# Design review: a minibinder for feline junctional adhesion molecule A

The target is the Ig-like V-type domain of junctional adhesion molecule A from Felis catus.

Target sequence: AVYTSEPDVRVPEDKPAKLSCSYSGFSNPRVEWKFAHGDITSLVCYKNKITASYADRVTFSHSGITFHSVTRKDTGTYTCMVSDDGGNTYGEVSVQLT

Starting binder: SIPIDDAIEELDFAIDHFGNSLKAKKFPAKTIRNAAELILKDPKLRGYARRLLAALKARDEKEAKKIIREALPVLKEVRAEKERELKRVEAN

Predicted structure:
């Protein structure tokens, strides 16, 4: 199962923000995060590692991702995607950041 | 614009999940949708992405798998082009 304790995260610009993702029932969890806002999409986390575009602004943990200082452009939907290494078990949850 | 490294990671995400979907016991429609949305950005892949999203909305797994089989070699070709581009940039 994949879930979040806070599906709507509201933080002021220039403040830190934690987007939470909790999961269970995965033997070898592979965590990935996608950002979407309008027609814009990007990968924030690939195979448990923050992507290059976000690496100096976001920290990964198995409990979520943390923005050090959010900007207005960070507004949108973040989808936590958890899978087993074999691809047979999958779950996702979305978190809104405003 | 997206850095070349990020583009390669997004292509790897799509290649991984598309490939796994053809072998999976249960077709992972949600993860395939996420991958399709990410590759819409690439002009060579946009047609495949739109067709795949439409098949997923229609819940047409057979059509989705057909599109995935067609798209995989093109995904790998685009990834290879991006990697050559990255090496040229790093060499200069």
């Amino acid at each position: 199962a994949v879930y979040t304790s806070e599906p709507d995260v509201r933080v002021p610009e220039d403040k830190p923000a934690k987007l939470s993702c909790s999961y269970s029932g995965f033997s070898n969890p592979r965590v990935e995060w996608k950002f979407a806002h309008g027609d814009i999409t990007s990968l924030v986390c690939y195979k448990n590692k923050i992507t290059a575009s976000y690496a100096d602004r976001v920290t990964f943990s198995h409990s979520g991702i943390t923005f050090h200082s959010v900007t207005r452009k960070d507004t949108g939907t973040y989808t936590c995607m958890v899978s087993d290494d074999g691809g047979n078990t999958y779950g996702e949850v979305s978190v809104q950041l405003t | 614009s997206i850095p070349i490294d990020d583009a390669i990671e997004e292509l790897d995400f799509a290649i991984d999940h598309f490939g796994n979907s053809l072998k999976a016991k249960k077709f992972p429609a949600k993860t395939i949708r996420n991958a399709a949305e990410l590759i819409l950005k690439d002009p060579k892949l946009r047609g495949y992405a739109r067709r795949l999203l439409a098949a997923l909305k229609a819940r047409d797994e057979k059509e989705a798998k057909k599109i995935i089989r067609e798209a995989l070699p093109v995904l790998k070709e685009v990834r290879a082009e991006k990697e050559r581009e990255l090496k040229r940039v790093e060499a200069n």

All complexes here are computer models, and all outcomes are predicted from them rather than measured.

## Round 1: L38Q

Binder L38, on helix 2, rests against target K34, T41, S42 and L43. With glutamine in its place, predicted affinity falls sharply. Q38 only grazes those residues, which suggests that a polar amide cannot replace leucine's nonpolar packing.

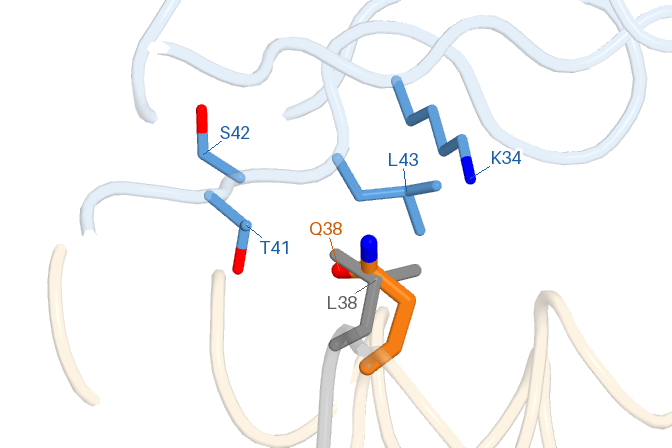
L38Q beside target K34, T41, S42 and L43, with the old side chain gray, the new one orange and target residues blue. These views use one predicted model apiece and draw its polar contacts as dashes; the text goes by what most predictions agree on, which may be fewer bonds.

## Round 2: L38Y

Tyrosine replaces the same leucine, facing target K34 and T41 through L43. The variant scores far below the running best, still the starting design. It has no reliable modelled placement, so crowding by the larger ring is only a possible explanation.

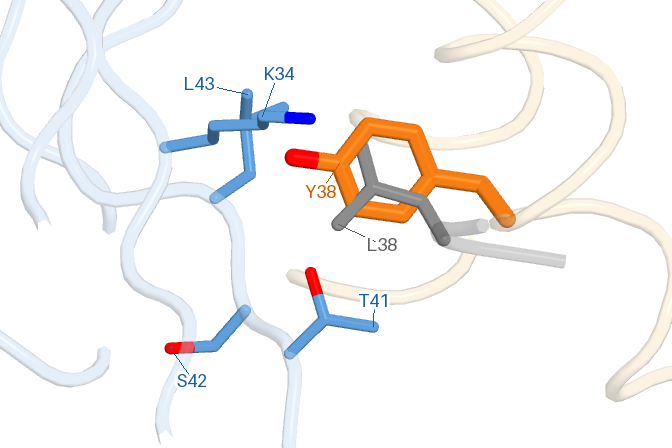
L38Y with target K34, T41, S42 and L43.

## Round 3: F13T

Binder F13, on helix 1, lies against target E32, L43, Y46 and M81. The predicted effect of threonine here is strongly negative. The binder's position becomes uncertain, plausibly because a small polar side chain cannot cover this largely hydrophobic patch.

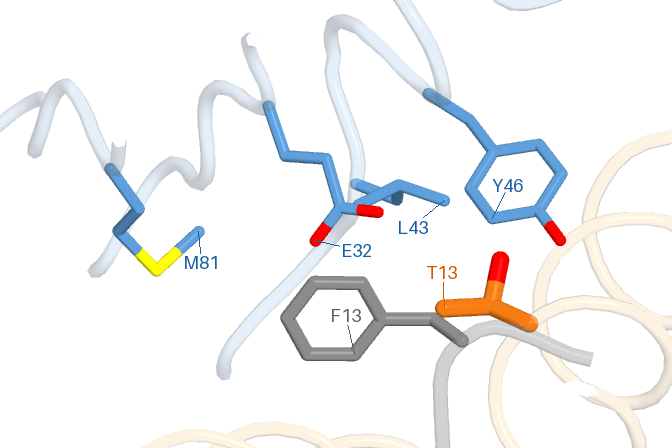
F13T with target E32, L43, Y46 and M81.

## Round 4: K41R

Binder K41, in a loop, hydrogen-bonds to the backbone of target T41. Arginine leaves predicted affinity about level, and the edit is not kept. R41 makes the same bond, so either long, basic donor seems to serve, although contacts elsewhere are lost, including binder L38 with target K34.

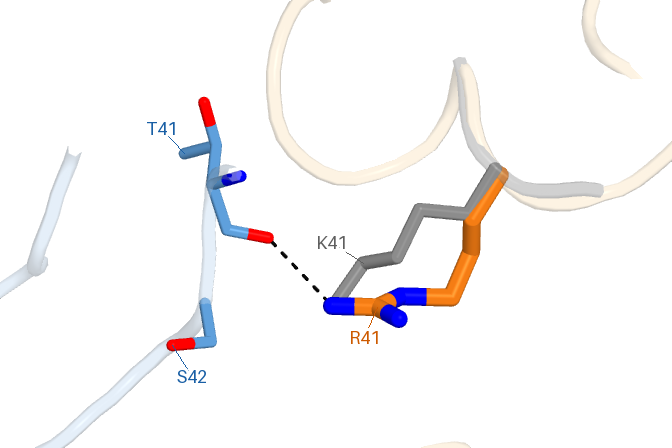
K41R with target T41 and S42.

## Round 5: D12V and E37D

Valine replaces binder D12, which touches target Y46 from helix 1. Aspartate replaces binder E37 on helix 2, which has a salt bridge to target K34 and a backbone hydrogen bond to target T41. Together they score far below the running best. No dependable complex emerges, and the effects of a β-branched helix residue and a shorter acid cannot be separated.

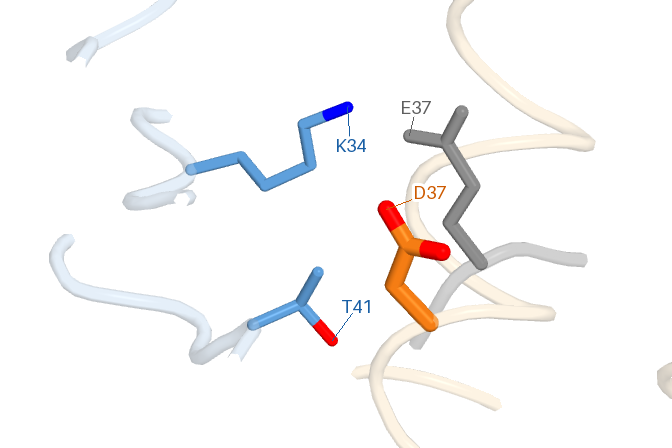
E37D with target K34 and T41, the variant overlaid on the earlier design's pose.

## Round 6: L38W

Binder L38, set against target K34 and T41 through L43, becomes tryptophan. Predicted affinity falls steeply. W38 keeps those neighbours and adds a hydrogen bond to target T41, but binder E10, N34 and E37 lose bonds to target L43, E92 and T41, respectively. The bulky ring probably fits at the expense of the surrounding interface.

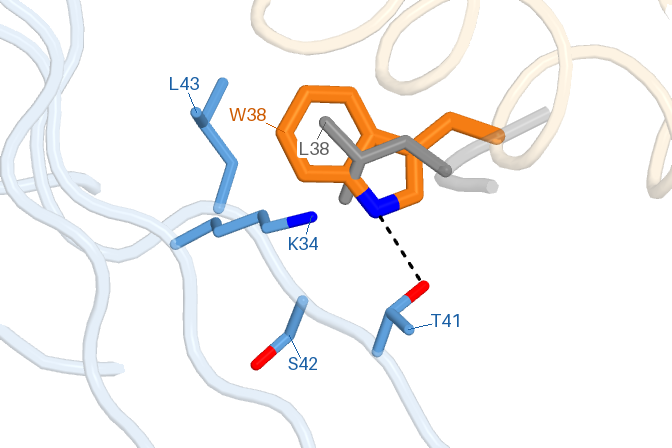
L38W with target K34, T41, S42 and L43.

## Round 7: D12S

Binder D12, next to target Y46, becomes serine. The predicted effect is positive, and this variant becomes the running best.

S12 still touches target Y46. Binder I2 now meets target A52 and S53, and binder K25 gains a backbone hydrogen bond to target N88, while the losses include the salt bridge from binder D16 to target K47. A small shift in seating may explain the gain, since the contact at position 12 itself does not.

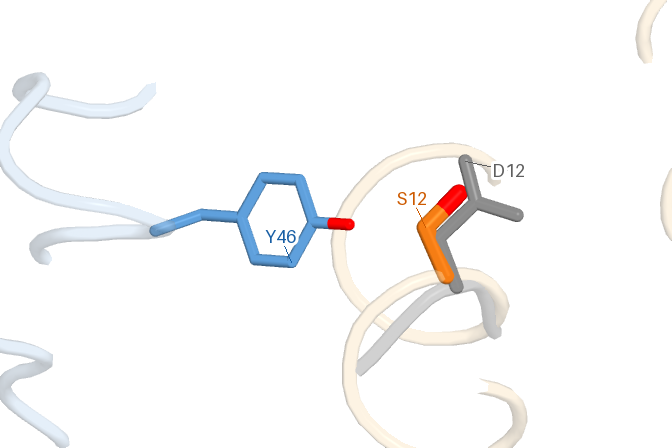
D12S with target Y46.

## Round 8: F13L

Leucine replaces binder F13, whose ring covers target E32, L43, Y46 and M81. The result scores far below the running best. L13 keeps the other partners but no longer reaches M81, and binder I2 loses target A52 and S53. Taken with F13T, this suggests that the site needs phenylalanine's reach and flat face as well as its hydrophobicity.

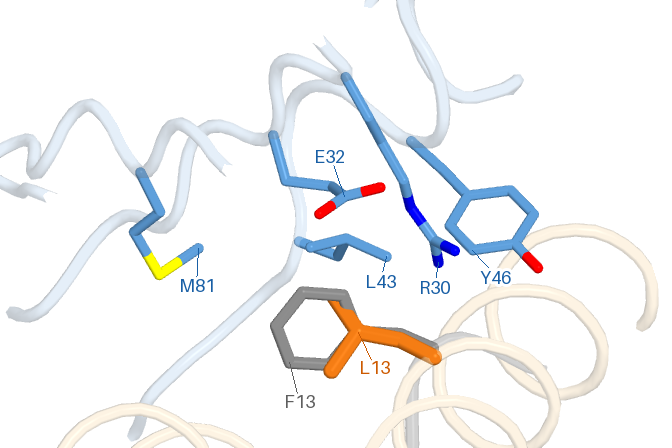
F13L with target R30, E32, L43, Y46 and M81.

## Round 9: D16Y and T31M

Binder D16, on helix 1, forms a salt bridge with target R30 and a hydrogen bond to target Y46. Binder T31, on helix 2, touches target Y90. With tyrosine and methionine in their places, the predicted effect is neutral, and neither is kept.

Y16 lies against target R30 without either polar interaction, while M31 reaches target M81 as well as Y90. A loss and a gain may cancel, or both edits may matter little.

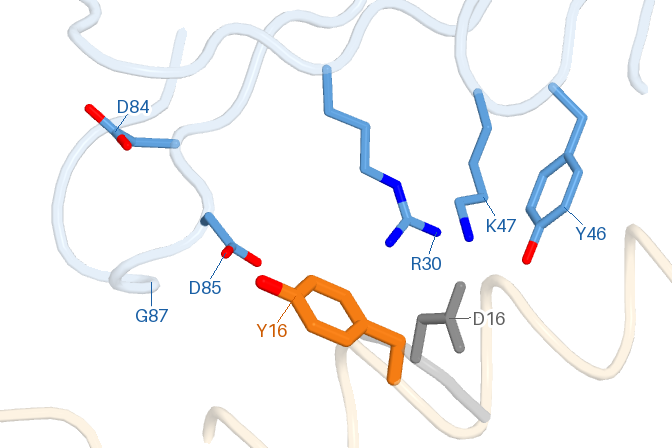
D16Y with nearby target residues, including R30, Y46 and K47.

## Round 10: T31L

Binder T31, beside target Y90, now changes alone to leucine. Predicted affinity rises, and T31L joins D12S in the running best. L31 retains the Y90 contact, and binder H17 gains packing and a hydrogen bond with target R30, though some contacts elsewhere lapse. Leucine likely offers the aromatic ring a better nonpolar surface, and it generally suits a helix better than threonine.

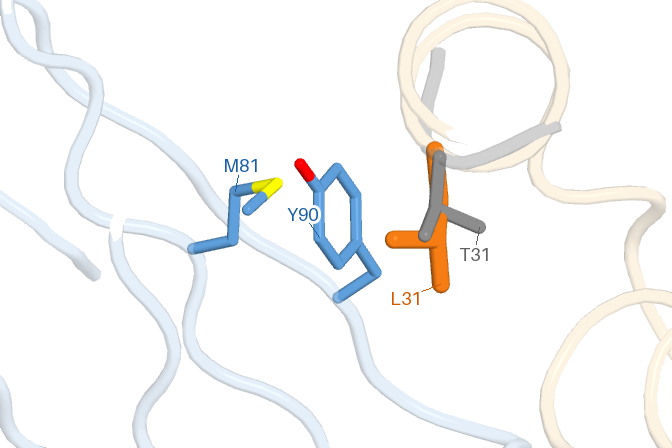
T31L with target M81 and Y90.

## Round 11: D5K and D6G

Early in helix 1, binder D5 only brushes target A52, while binder D6 hydrogen-bonds to the side chain and backbone of target S53. With lysine and glycine in their places, the variant scores above the running best, and both edits carry forward.

K5 settles against target A52, G6 hardly reaches that loop, and binder L38 regains target K34. Lysine's long aliphatic stem or the removal of negative charge may outweigh the lost bonds, but neither edit can be credited alone.

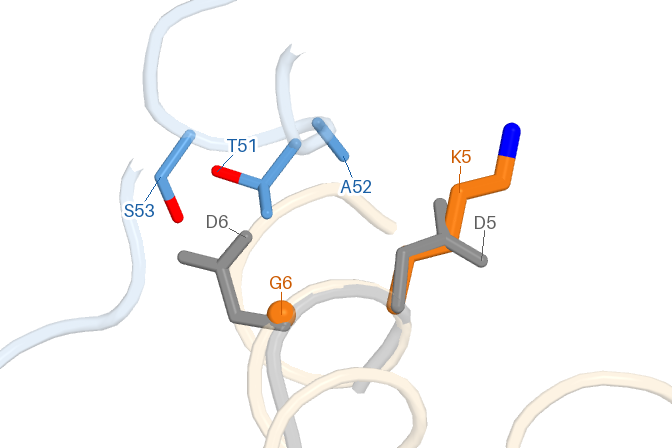
D5K and D6G with target T51, A52 and S53.

## Round 12: E37L

Leucine replaces binder E37, the salt-bridge partner of target K34. Predicted affinity is essentially unchanged, so the running best stands. L37 makes only glancing contact with target K34 and T41, and binder R33 now sits near the like charge of K34. The salt bridge appears dispensable in this design.

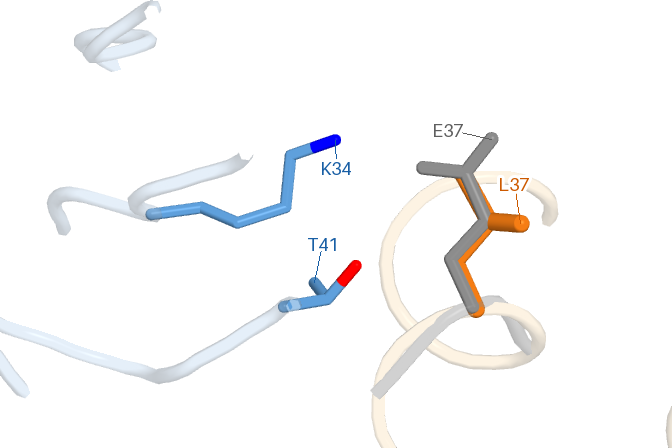
E37L with target K34 and T41.

## Round 13: E10Y

Binder E10, on helix 1, leans on target L43 and hydrogen-bonds to its backbone. The tyrosine variant scores about level with the running best and is set aside. Y10 scarcely meets L43, while binder I2 regains target S53. The lost bond may be worth little, as is common when water competes for polar groups.

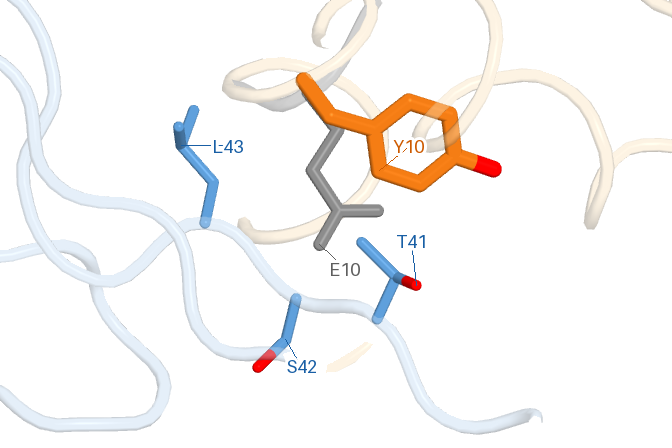
E10Y with target T41, S42 and L43.

## Round 14: S12V and K25L

Valine replaces binder S12, which touches target Y46, and leucine replaces binder K25, a loop residue with a backbone hydrogen bond to target N88. The predicted effect is strongly negative.

The binder sits differently, and neither new residue holds a consistent target contact. Valine at position 12 is shared with round 5, making it a suspect, but it is never tested alone.

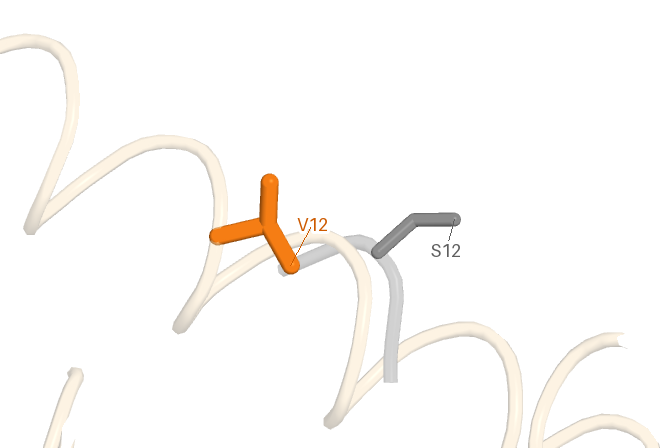
S12V with the old binder overlaid on the new pose and no target residue near enough to draw.

## Round 15: S12D

Binder S12, against target Y46, reverts to aspartate. Predicted affinity holds about steady, and serine stays. D12 makes the same contact. Serine's advantage in round 7 therefore seems to depend on the surrounding sequence, which has since changed at positions 5, 6 and 31.

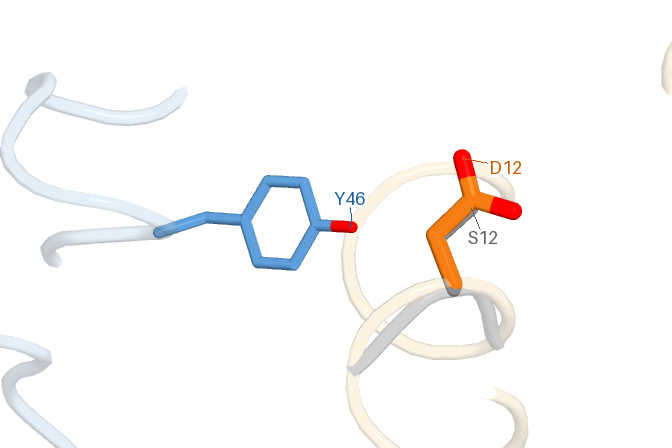
S12D with target Y46.

## Round 16: E9M

Binder E9, on helix 1, touches target T51 and hydrogen-bonds to the backbone of target A52. With methionine, predicted affinity falls, and the edit is dropped. M9 keeps the T51 contact but loses the bond, and binder L38 slips from target K34. The missing carboxylate, a good acceptor for a backbone amide, is the likely cause.

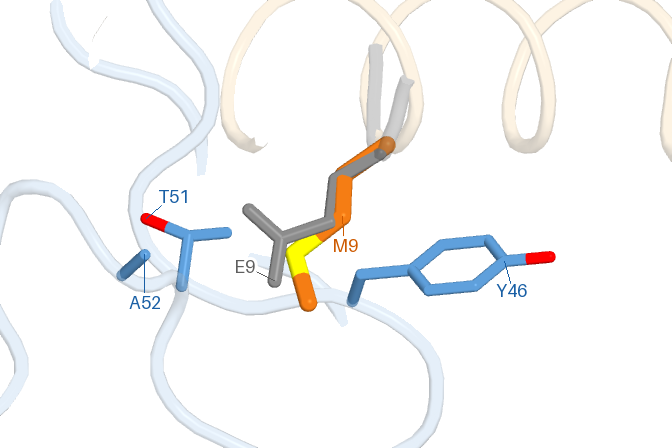
E9M with target Y46, T51 and A52.

## The overall best and what this target wants

The best design is that of round 11, carrying D5K, D6G, D12S and T31L. Its predicted affinity is far above the starting design's, and its interface is modelled with confidence.

Final binder: SIPIKGAIEELSFAIDHFGNSLKAKKFPAKLIRNAAELILKDPKLRGYARRLLAALKARDEKEAKKIIREALPVLKEVRAEKERELKRVEAN

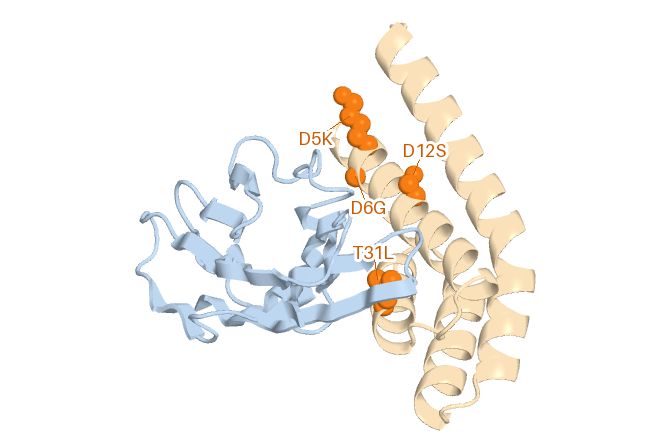
The whole final complex, with the target pale blue, the binder pale orange and side chains that differ from the start as orange spheres.

The predictions favor two helices with closely fitted hydrophobic anchors: phenylalanine at binder position 13, over target L43, Y46 and M81, and leucine at 38, against target K34 and T41 through L43. Around these, they favor leucine over threonine at 31, facing target Y90, and glutamate at 9, bonding to the backbone of target A52. Binder K5 and G6 are supported only as a pair.

Binder positions 10, 37 and 41 tolerate the single edits tried, and 12 accepts serine or aspartate in the final design. The modelled polar network also links binder D16 to target R30 and Y46, binder H17 to target E32, binder R33 to target E92, and binder N34 to target K34, Y90 and E92, though none of these is tested alone.

The predictions argue against shrinking binder F13, putting glutamine or a large aromatic at 38, and removing the hydrogen-bond acceptor at 9. Less certainly, they also argue against valine at 12.